# A helical minibinder against GreA

The surface this binder covers is mostly helical, with a short stretch of strand at one end, and it mixes hydrophobic side chains with polar and charged ones. It belongs to transcription elongation factor GreA from the Parcubacteria group. The binder is a 67-residue minibinder made of two helices joined by a loop.

Target sequence: MVSQPGPQYLSKEKYQQLQEELNKLVTITIPLIAKRIDDAKQMGDLSENAEYQTAREEMAWAQSRIKEIGYILQQAQIIEDGGLTHDVVQIGSKIIVETNGKKKEYTIVGAQEADPLTGKISNESPLGVAFLGKKGGDRIHVQVPAGNLEYTIVGIE

Starting binder sequence: SRRRRILRQLRALVRMLDRLLEKLDEALDNGTAKEIMRTVKAIQKALKRMLKKFKEYIKEVEEEAAQ

A model of the two together, with the target as the first chain:
Amino acid sequence: MVSQPGPQYLSKEKYQQLQEELNKLVTITIPLIAKRIDDAKQMGDLSENAEYQTAREEMAWAQSRIKEIGYILQQAQIIEDGGLTHDVVQIGSKIIVETNGKKKEYTIVGAQEADPLTGKISNESPLGVAFLGKKGGDRIHVQVPAGNLEYTIVGIE
Amino acid sequence: SRRRRILRQLRALVRMLDRLLEKLDEALDNGTAKEIMRTVKAIQKALKRMLKKFKEYIKEVEEEAAQ
């Protein structure tokens, strides 16, 4: 069973990237969008003003992203480089698994670093949760939206 | 500890930022250009303080890892 997200686990690099994004949003993006909104208001009829509507939508997105980043950073537990072990699957681990006779590689990452196309799975996903804490040789059954999957951990790198 | 104190200060600043973003929303709906600009500047000041604290947090983590 997948529980609600707990503490956010981030690499130091990702933590700094989120800081940089937050800085750009507040110092560059917000002021520019605010100016666009103010300029559009000076043009008159706002109900039919596409520029005003677009800028308000962009402001809403920017504010939402700022709140999200702030929440993540205040809760983040930073994962130190070189803290990986080869004994137990943990966040940052690269693992080799076998399913249906085929081997696959996954890297367990924090939710903000997930990228399915490159095999980076979230520690909060059904697969990530199931793999965390396991050792090489463990057999795992995982319920995902597509059904039940069976994996065997071949190795932890 | 230094980590815990820094994180506590960050949480307070994030709450301040959230409140300021709510004020910006109100100013965008019903406020003047001056009210909007004043709120944007307040948000930028809060962020400047937050970024300083974030840098302190990273530095503390790095110093602990070097030991």
């Amino acid at each position: 069973m997948v529980s609600q997200p707990g503490p956010q686990y981030l690499s130091k690099e990702k933590y700094q990237q989120l800081q940089e994004e937050l800085n750009k949003l507040v110092t560059i993006t917000i002021p520019l969008i605010a100016k666009r909104i103010d300029d559009a208001k000076q043009m008159g009829d706002l109900s039919e003003n596409a520029e005003y509507q677009t800028a308000r939508e962009e402001m809403a997105w920017a504010q939402s992203r700022i709140k999200e980043i702030g929440y993540i950073l205040q809760q983040a537990q930073i994962i130190e480089d070189g803290g990986l072990t080869h004994d137990v699957v943990q966040i940052g681990s690269k693992i080799i698994v076998e399913t249906n006779g085929k081997k696959k590689e996954y890297t367990i990452v924090g939710a903000q670093e997930a990228d399915p196309l490159t095999g980076k799975i979230s520690n909060e996903s059904p697969l990530g949760v199931a793999f965390l804490g396991k050792k090489g040789g463990d057999r795992i059954h995982v319920q995902v939206p597509a059904g039940n999957l069976e994996y065997t951990i071949v190795g932890i790198e | 500890s230094r980590r815990r104190r820094i994180l506590r200060q960050l949480r307070a600043l994030v709450r301040m930022l959230d409140r300021l973003l709510e004020k910006l929303d109100e100013a965008l709906d019903n406020g003047t250009a001056k009210e909007i600009m004043r709120t944007v500047k307040a948000i930028q000041k809060a962020l400047k303080r937050m970024l300083k604290k974030f840098k302190e947090y990273i530095k503390e983590v790095e110093e602990e890892a070097a030991q």

Every structure here is computed, and every verdict on binding comes from a prediction of the interface, not a measurement. In each round a script mutates the template, meaning the best design up to that point, and the variant is compared with it. Mutations are always in the binder.

## Round 1: L24V

The L24V variant is predicted to associate with the target far less readily than the template. In the starting design, L24 of helix 1 rests against the target's M59, but with valine the model cannot place the binder reliably. Valine is shorter and less at home in a helix, so lost reach and a less stable helix are both plausible causes.

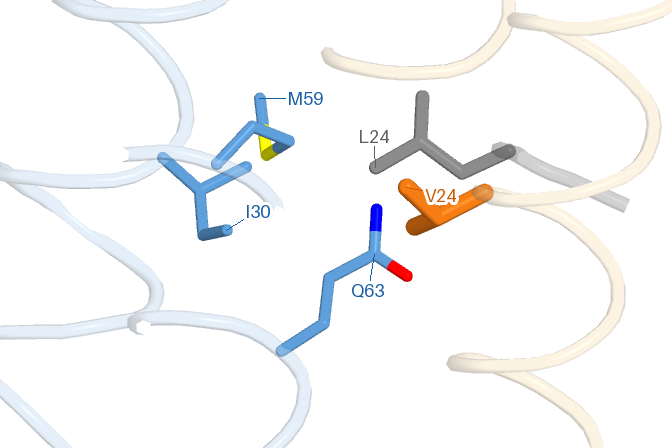
L24V laid onto the template's pose near target I30, M59 and Q63, with the old side chain gray, the new one orange and target residues blue. Only one of the repeated predictions is pictured each time, with dashes for its possible hydrogen bonds; only those that persist from model to model count as bonds in the text.

## Round 2: Q44E

Predicted affinity after Q44E is greatly reduced. Q44, in helix 2, lies against the target's V26 and hydrogen-bonds to its backbone, and the variant has no dependable pose. Glutamate has nearly the same shape, but it cannot donate a hydrogen bond to a backbone carbonyl and it brings a charge to a greasy spot. Either could explain the loss.

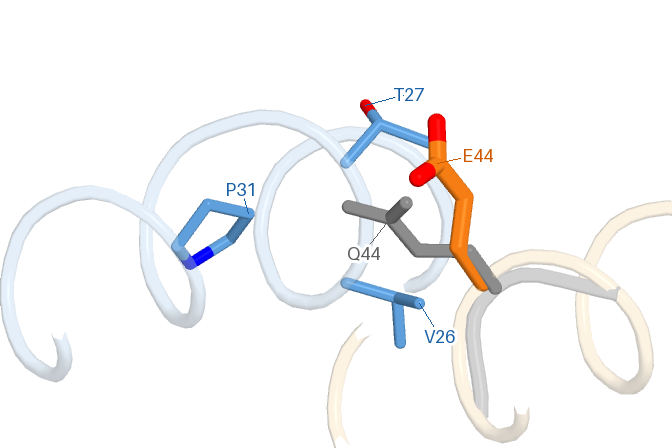
Q44E laid onto the template's pose beside target V26, T27 and P31.

## Round 3: D29S

Against the target, D29S performs worse than the template in the prediction. D29, at the end of helix 1, forms a salt bridge with the target's R56, which serine only grazes. The binder's Q44 also loses its hydrogen bond to target V26. A negative charge near R56 probably helps hold this end of the binder.

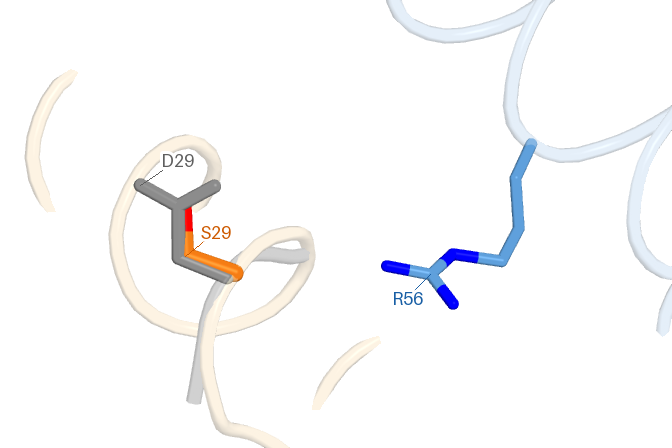
D29S beside target R56, with the old binder laid onto the new pose.

## Round 4: L21E and A65H

With L21E and A65H, the binder is expected to associate far less readily, and its placement becomes uncertain. L21 of helix 1 nestles among the target's Q63, I66 and K67, while A65, near the end of helix 2, only brushes target E80. Putting a charge in place of a well-packed leucine is the likelier culprit, though neither mutation is tested alone.

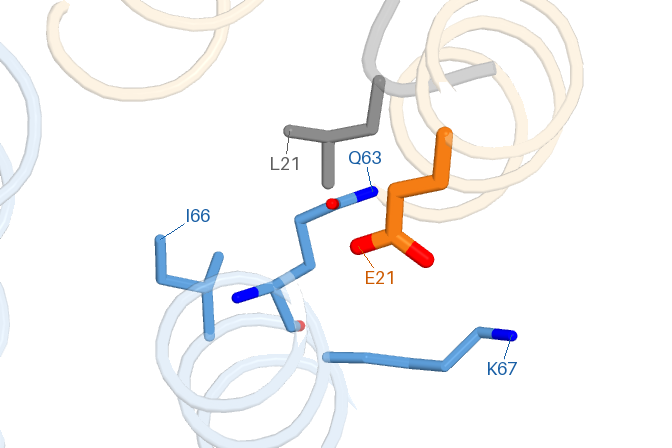
L21E among target Q63, I66 and K67.

## Round 5: D29G and M50R

Modelled affinity after D29G and M50R drops sharply, and no reliable complex emerges. Glycine removes the acid that pairs with target R56 and may loosen the end of helix 1. Arginine puts a charge in helix 2 where M50 lightly touches the target's hydrophobic L22. Both could hurt, and their shares cannot be separated.

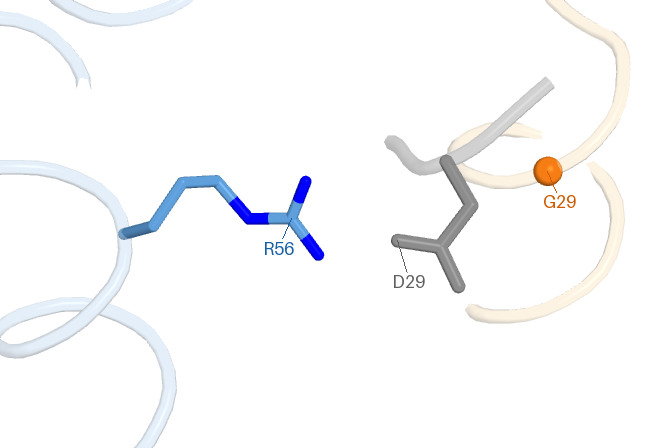
D29G laid onto the template's pose beside target R56.

## Round 6: K55Y and I58M

The variant carrying K55Y and I58M is predicted to perform worse than the template. Both positions are in helix 2. Tyrosine at 55 stays as marginal to target Q19 as lysine is, while M58 keeps isoleucine's contact with target Y15 and also reaches K12. Elsewhere, binder L28 gains contact with target R56, and binder L47 loses target N23. These mixed changes do not clearly explain the decline.

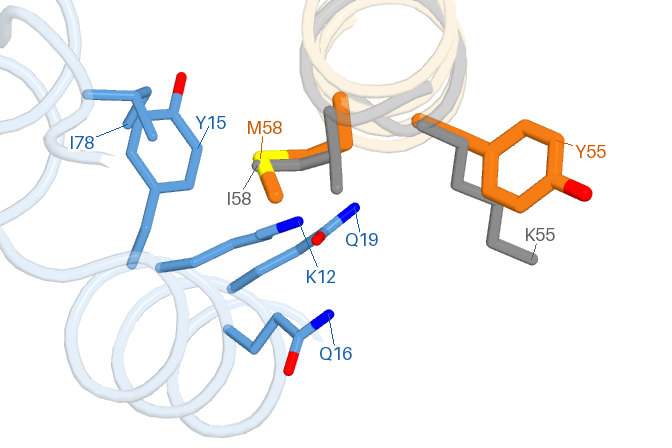
I58M and K55Y near target K12, Y15, Q16, Q19 and I78.

## Round 7: L28Y

The L28Y variant is computed to associate far less readily than the template. L28, late in helix 1, sits against the target's I37 and M59, a hydrophobic patch well suited to leucine. With tyrosine the model finds no convincing arrangement, which suggests that a large, rigid ring with a polar tip does not fit there.

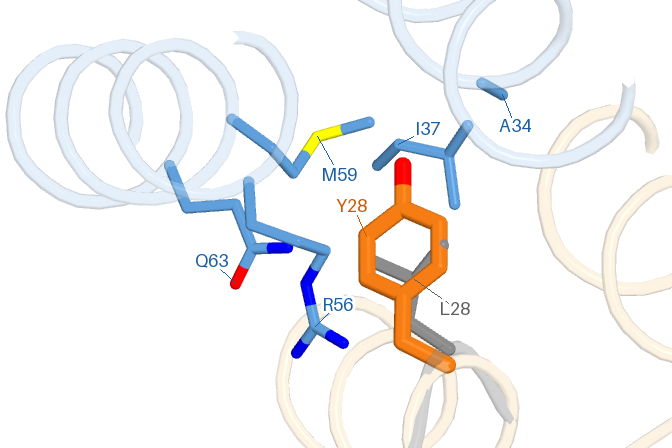
L28Y laid onto the template's pose among target A34, I37, R56, M59 and Q63.

## Round 8: G31E

Expected affinity after G31E is much reduced. G31 lies in the loop, where its backbone hydrogen-bonds to the target's K41, and the variant cannot be positioned with confidence. Glycine allows backbone angles that other residues resist, so glutamate may distort the turn. It may also be repelled by the target's nearby D38.

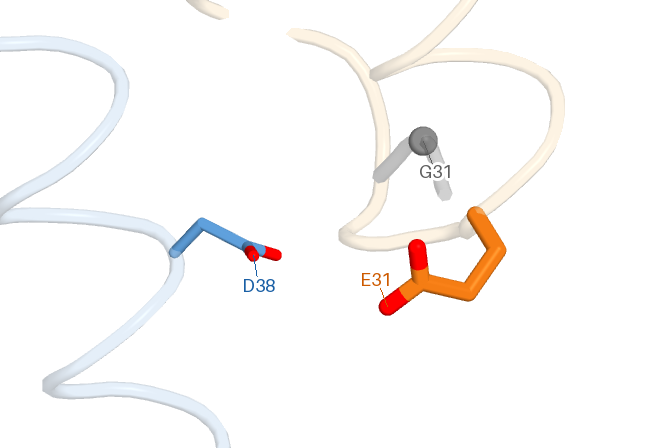
G31E laid onto the template's pose near target D38.

## Round 9: L21I and Q44Y

Together, L21I and Q44Y perform far worse than the template in the model, leaving no trustworthy pose. Isoleucine stays hydrophobic but branches closer to the backbone, changing the shape offered to target Q63, I66 and K67. Tyrosine replaces the amide that bonds to the backbone of target V26 with a bulky ring. Either mutation could be responsible, so this round does not rule out isoleucine at 21.

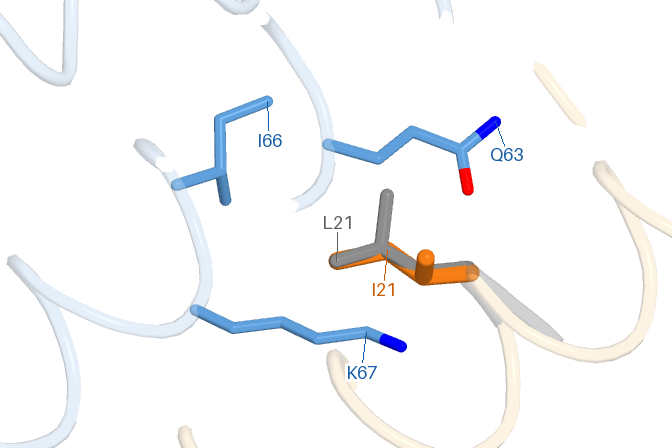
L21I laid onto the template's pose among target Q63, I66 and K67.

## Round 10: F54M

The F54M variant is predicted to associate more readily than the template. In helix 2, methionine keeps phenylalanine's contacts with target Y15, Q19 and L73 and adds a hydrogen bond from its backbone to Y15. The pose shifts, and binder R11 gains backbone-mediated hydrogen bonds with target L73, Q74 and A76. Binder V40, I43 and L47 lose contact with target P31, V26 and L22, respectively.

A flexible chain may let this end of the binder settle better than a rigid ring does. F54M is carried forward as the new template.

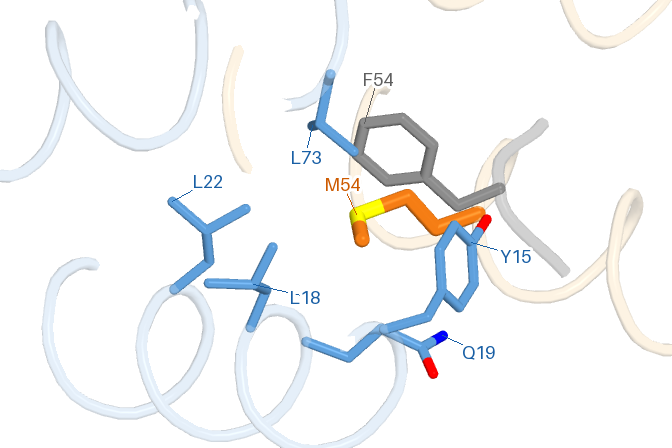
F54M among target Y15, L18, Q19, L22 and L73.

## Round 11: L7Q

Computed affinity after L7Q improves. L7, early in helix 1, only skims the target's I78, whereas glutamine hydrogen-bonds to the backbone of A76 in the target's strand. An amide plausibly suits that accessible backbone better than a leucine with little to lean on.

The pose moves again, and binder R11 gives up its new hydrogen bonds. At the other end of the helix, D25 forms a salt bridge with target R56, and L28 gains contact with target A34 and a backbone hydrogen bond to K41. The benefit may therefore be spread along the interface. L7Q joins F54M in the template.

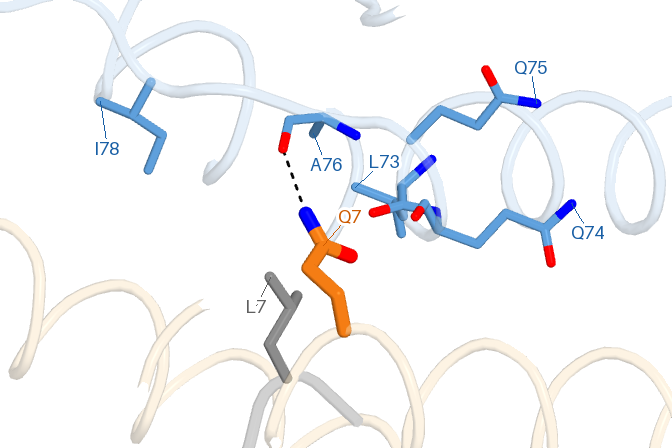
L7Q near target L73, Q74, Q75, A76 and I78.

## Round 12: L24V

On the updated template, L24V is predicted to perform worse. This time a pose is available, and it shows valine losing leucine's contact with target M59 and just grazing Q63. Binder L21 loses target I66, L28 loses target A34, and the bridge from binder D25 to target R56 breaks. New contacts, including binder L47 against target I66, apparently do not compensate. Together with round 1, this suggests that position 24 needs leucine's reach.

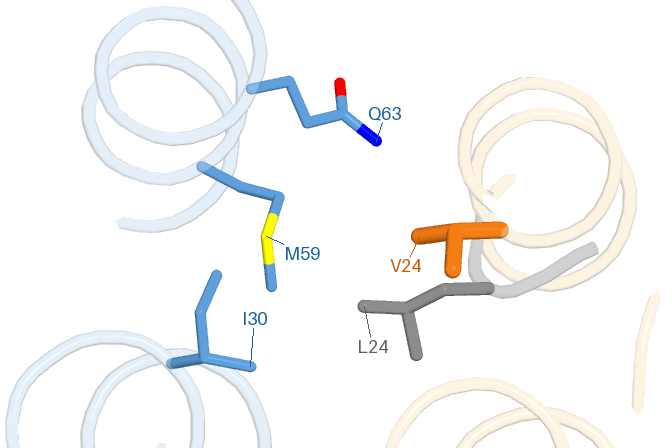
L24V near target I30, M59 and Q63.

## Round 13: D18N and D29E

With D18N and D29E, the binder is expected to associate about as readily as the template, which is kept. Position 18 in helix 1 hardly meets target K67 with either side chain. E29 gives up the salt bridge to target R56 and only brushes it and K41, while binder V61 gains contact with target E80. The lost bridge may matter less than in round 3 because glutamate keeps the charge and binder D25 now also pairs with R56.

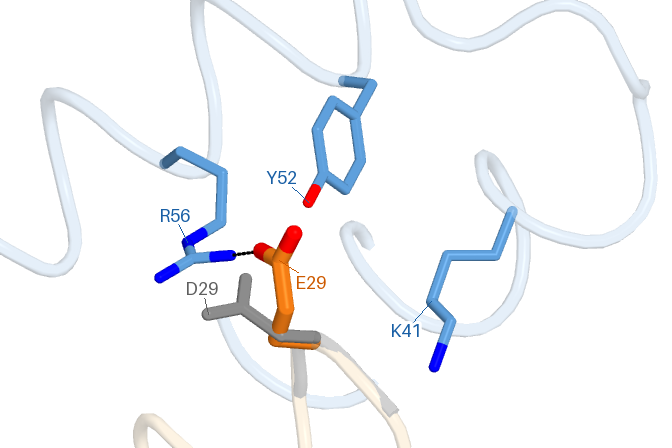
D29E near target K41, Y52 and R56.

## Round 14: E22D and L51M

Predicted affinity after E22D and L51M improves. In helix 1, E22 has no lasting contact with the target, but the shorter aspartate forms a salt bridge with target K67. In helix 2, M51 lies against target Q19 and N23 just as leucine does. Farther along, binder V61 and A65 come to rest on target E80. The salt bridge is an appealing explanation, but neither mutation is isolated. Both enter the template.

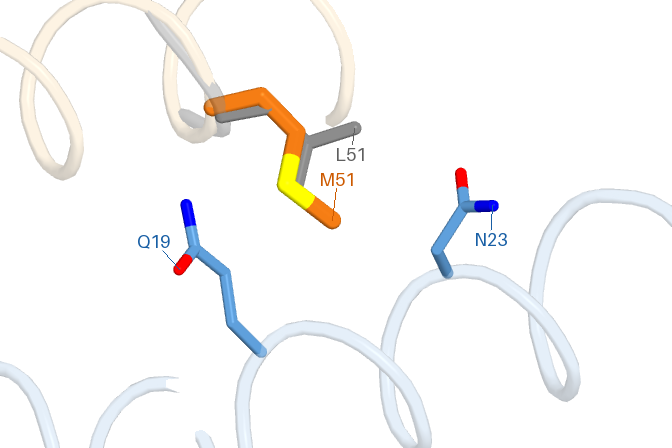
L51M beside target Q19 and N23.

## Round 15: R11E

In the model, R11E performs on par with the template, which stays as it is. Arginine and glutamate at this helix 1 position both lie against the target's Q74. Since reversing the charge makes little difference, the contact probably relies on the carbon stretch that both side chains share.

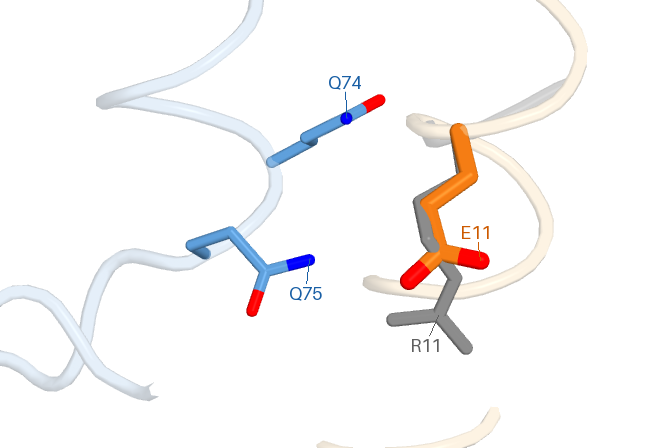
R11E beside target Q74 and Q75.

## Round 16: L17T

The L17T variant is computed to associate less readily than the template. L17 of helix 1 presses against the target's I66, which the smaller, more polar threonine scarcely reaches. Binder L28 also loses target A34, M59 and the hydrogen bond to K41, though it gains R56. Binder L21 picks up a backbone hydrogen bond with target Q63, and binder M37 meets target A34. Weaker hydrophobic packing at 17 seems to disturb the seating of the helix.

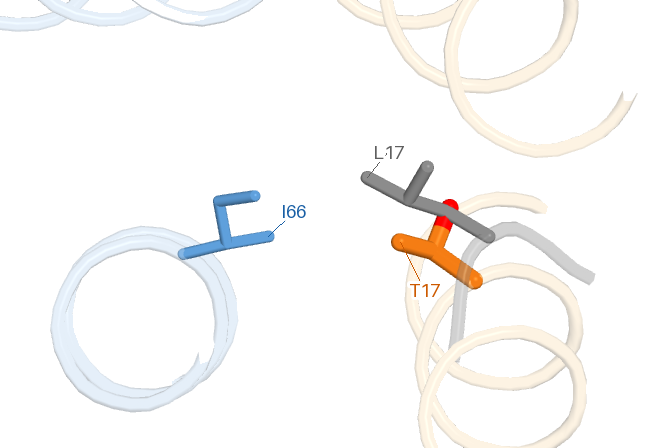
L17T beside target I66.

## Round 17: R3A and L47P

Modelled affinity after R3A and L47P is reduced. Alanine at the start of helix 1 loses only a faint contact with target I78. In helix 2, L47 covers target L22, N23 and V26, whereas proline touches V26 and T27. Binder Q44 slides from target V26 to T27 and P31, and binder V14 loses target Q74. Proline, which disrupts helices and covers less surface, is the likelier cause, although it is not tested alone.

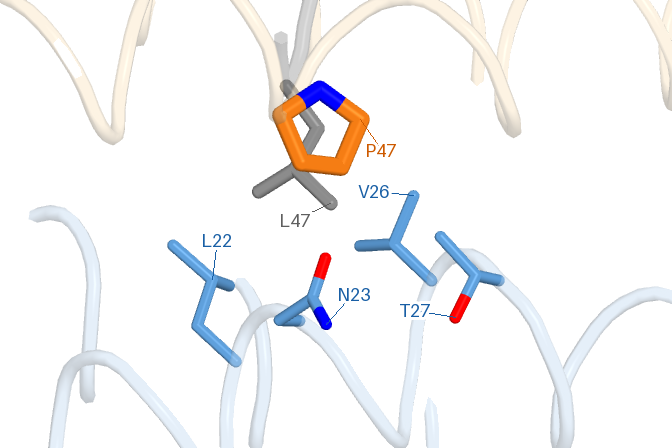
L47P near target L22, N23, V26 and T27.

## The resulting design

The best design overall is the template from round 14, which carries L7Q, E22D, L51M and F54M. It is predicted to bind far better than the starting design, and its modelled interface is confident.

Final binder sequence: SRRRRIQRQLRALVRMLDRLLDKLDEALDNGTAKEIMRTVKAIQKALKRMMKKMKEYIKEVEEEAAQ

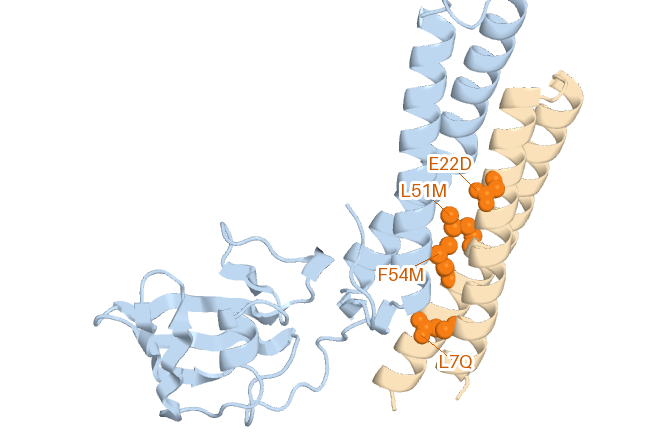
The whole final complex, with the target pale blue, the binder pale orange and the side chains that differ from the start as orange spheres.

## What this target wants

The predictions favor aliphatic side chains along helix 1, with binder L17 and L21 on target I66, L24 on M59, and L28 on A34, I37 and M59. In helix 2 they favor methionine over phenylalanine at 54, facing target Y15, Q19 and L73. The best design also keeps L47 over target L22, N23 and V26.

Around this packing, the model prefers glutamines at binder positions 7 and 44, which bond to the backbone of target A76 and V26, and glycine at 31 in the loop near target K41. Acids at 25 and 29 pair with target R56. Aspartate at 22 pairs with target K67, though its benefit is seen only together with L51M. Position 11 accepts either arginine or glutamate.

The predictions argue against shortening L17 or L24, putting tyrosine at 28, replacing D29 with serine, or placing glutamate at 31 or 44. Charge at 21 and proline at 47 also look best avoided, although that evidence comes only from paired mutations.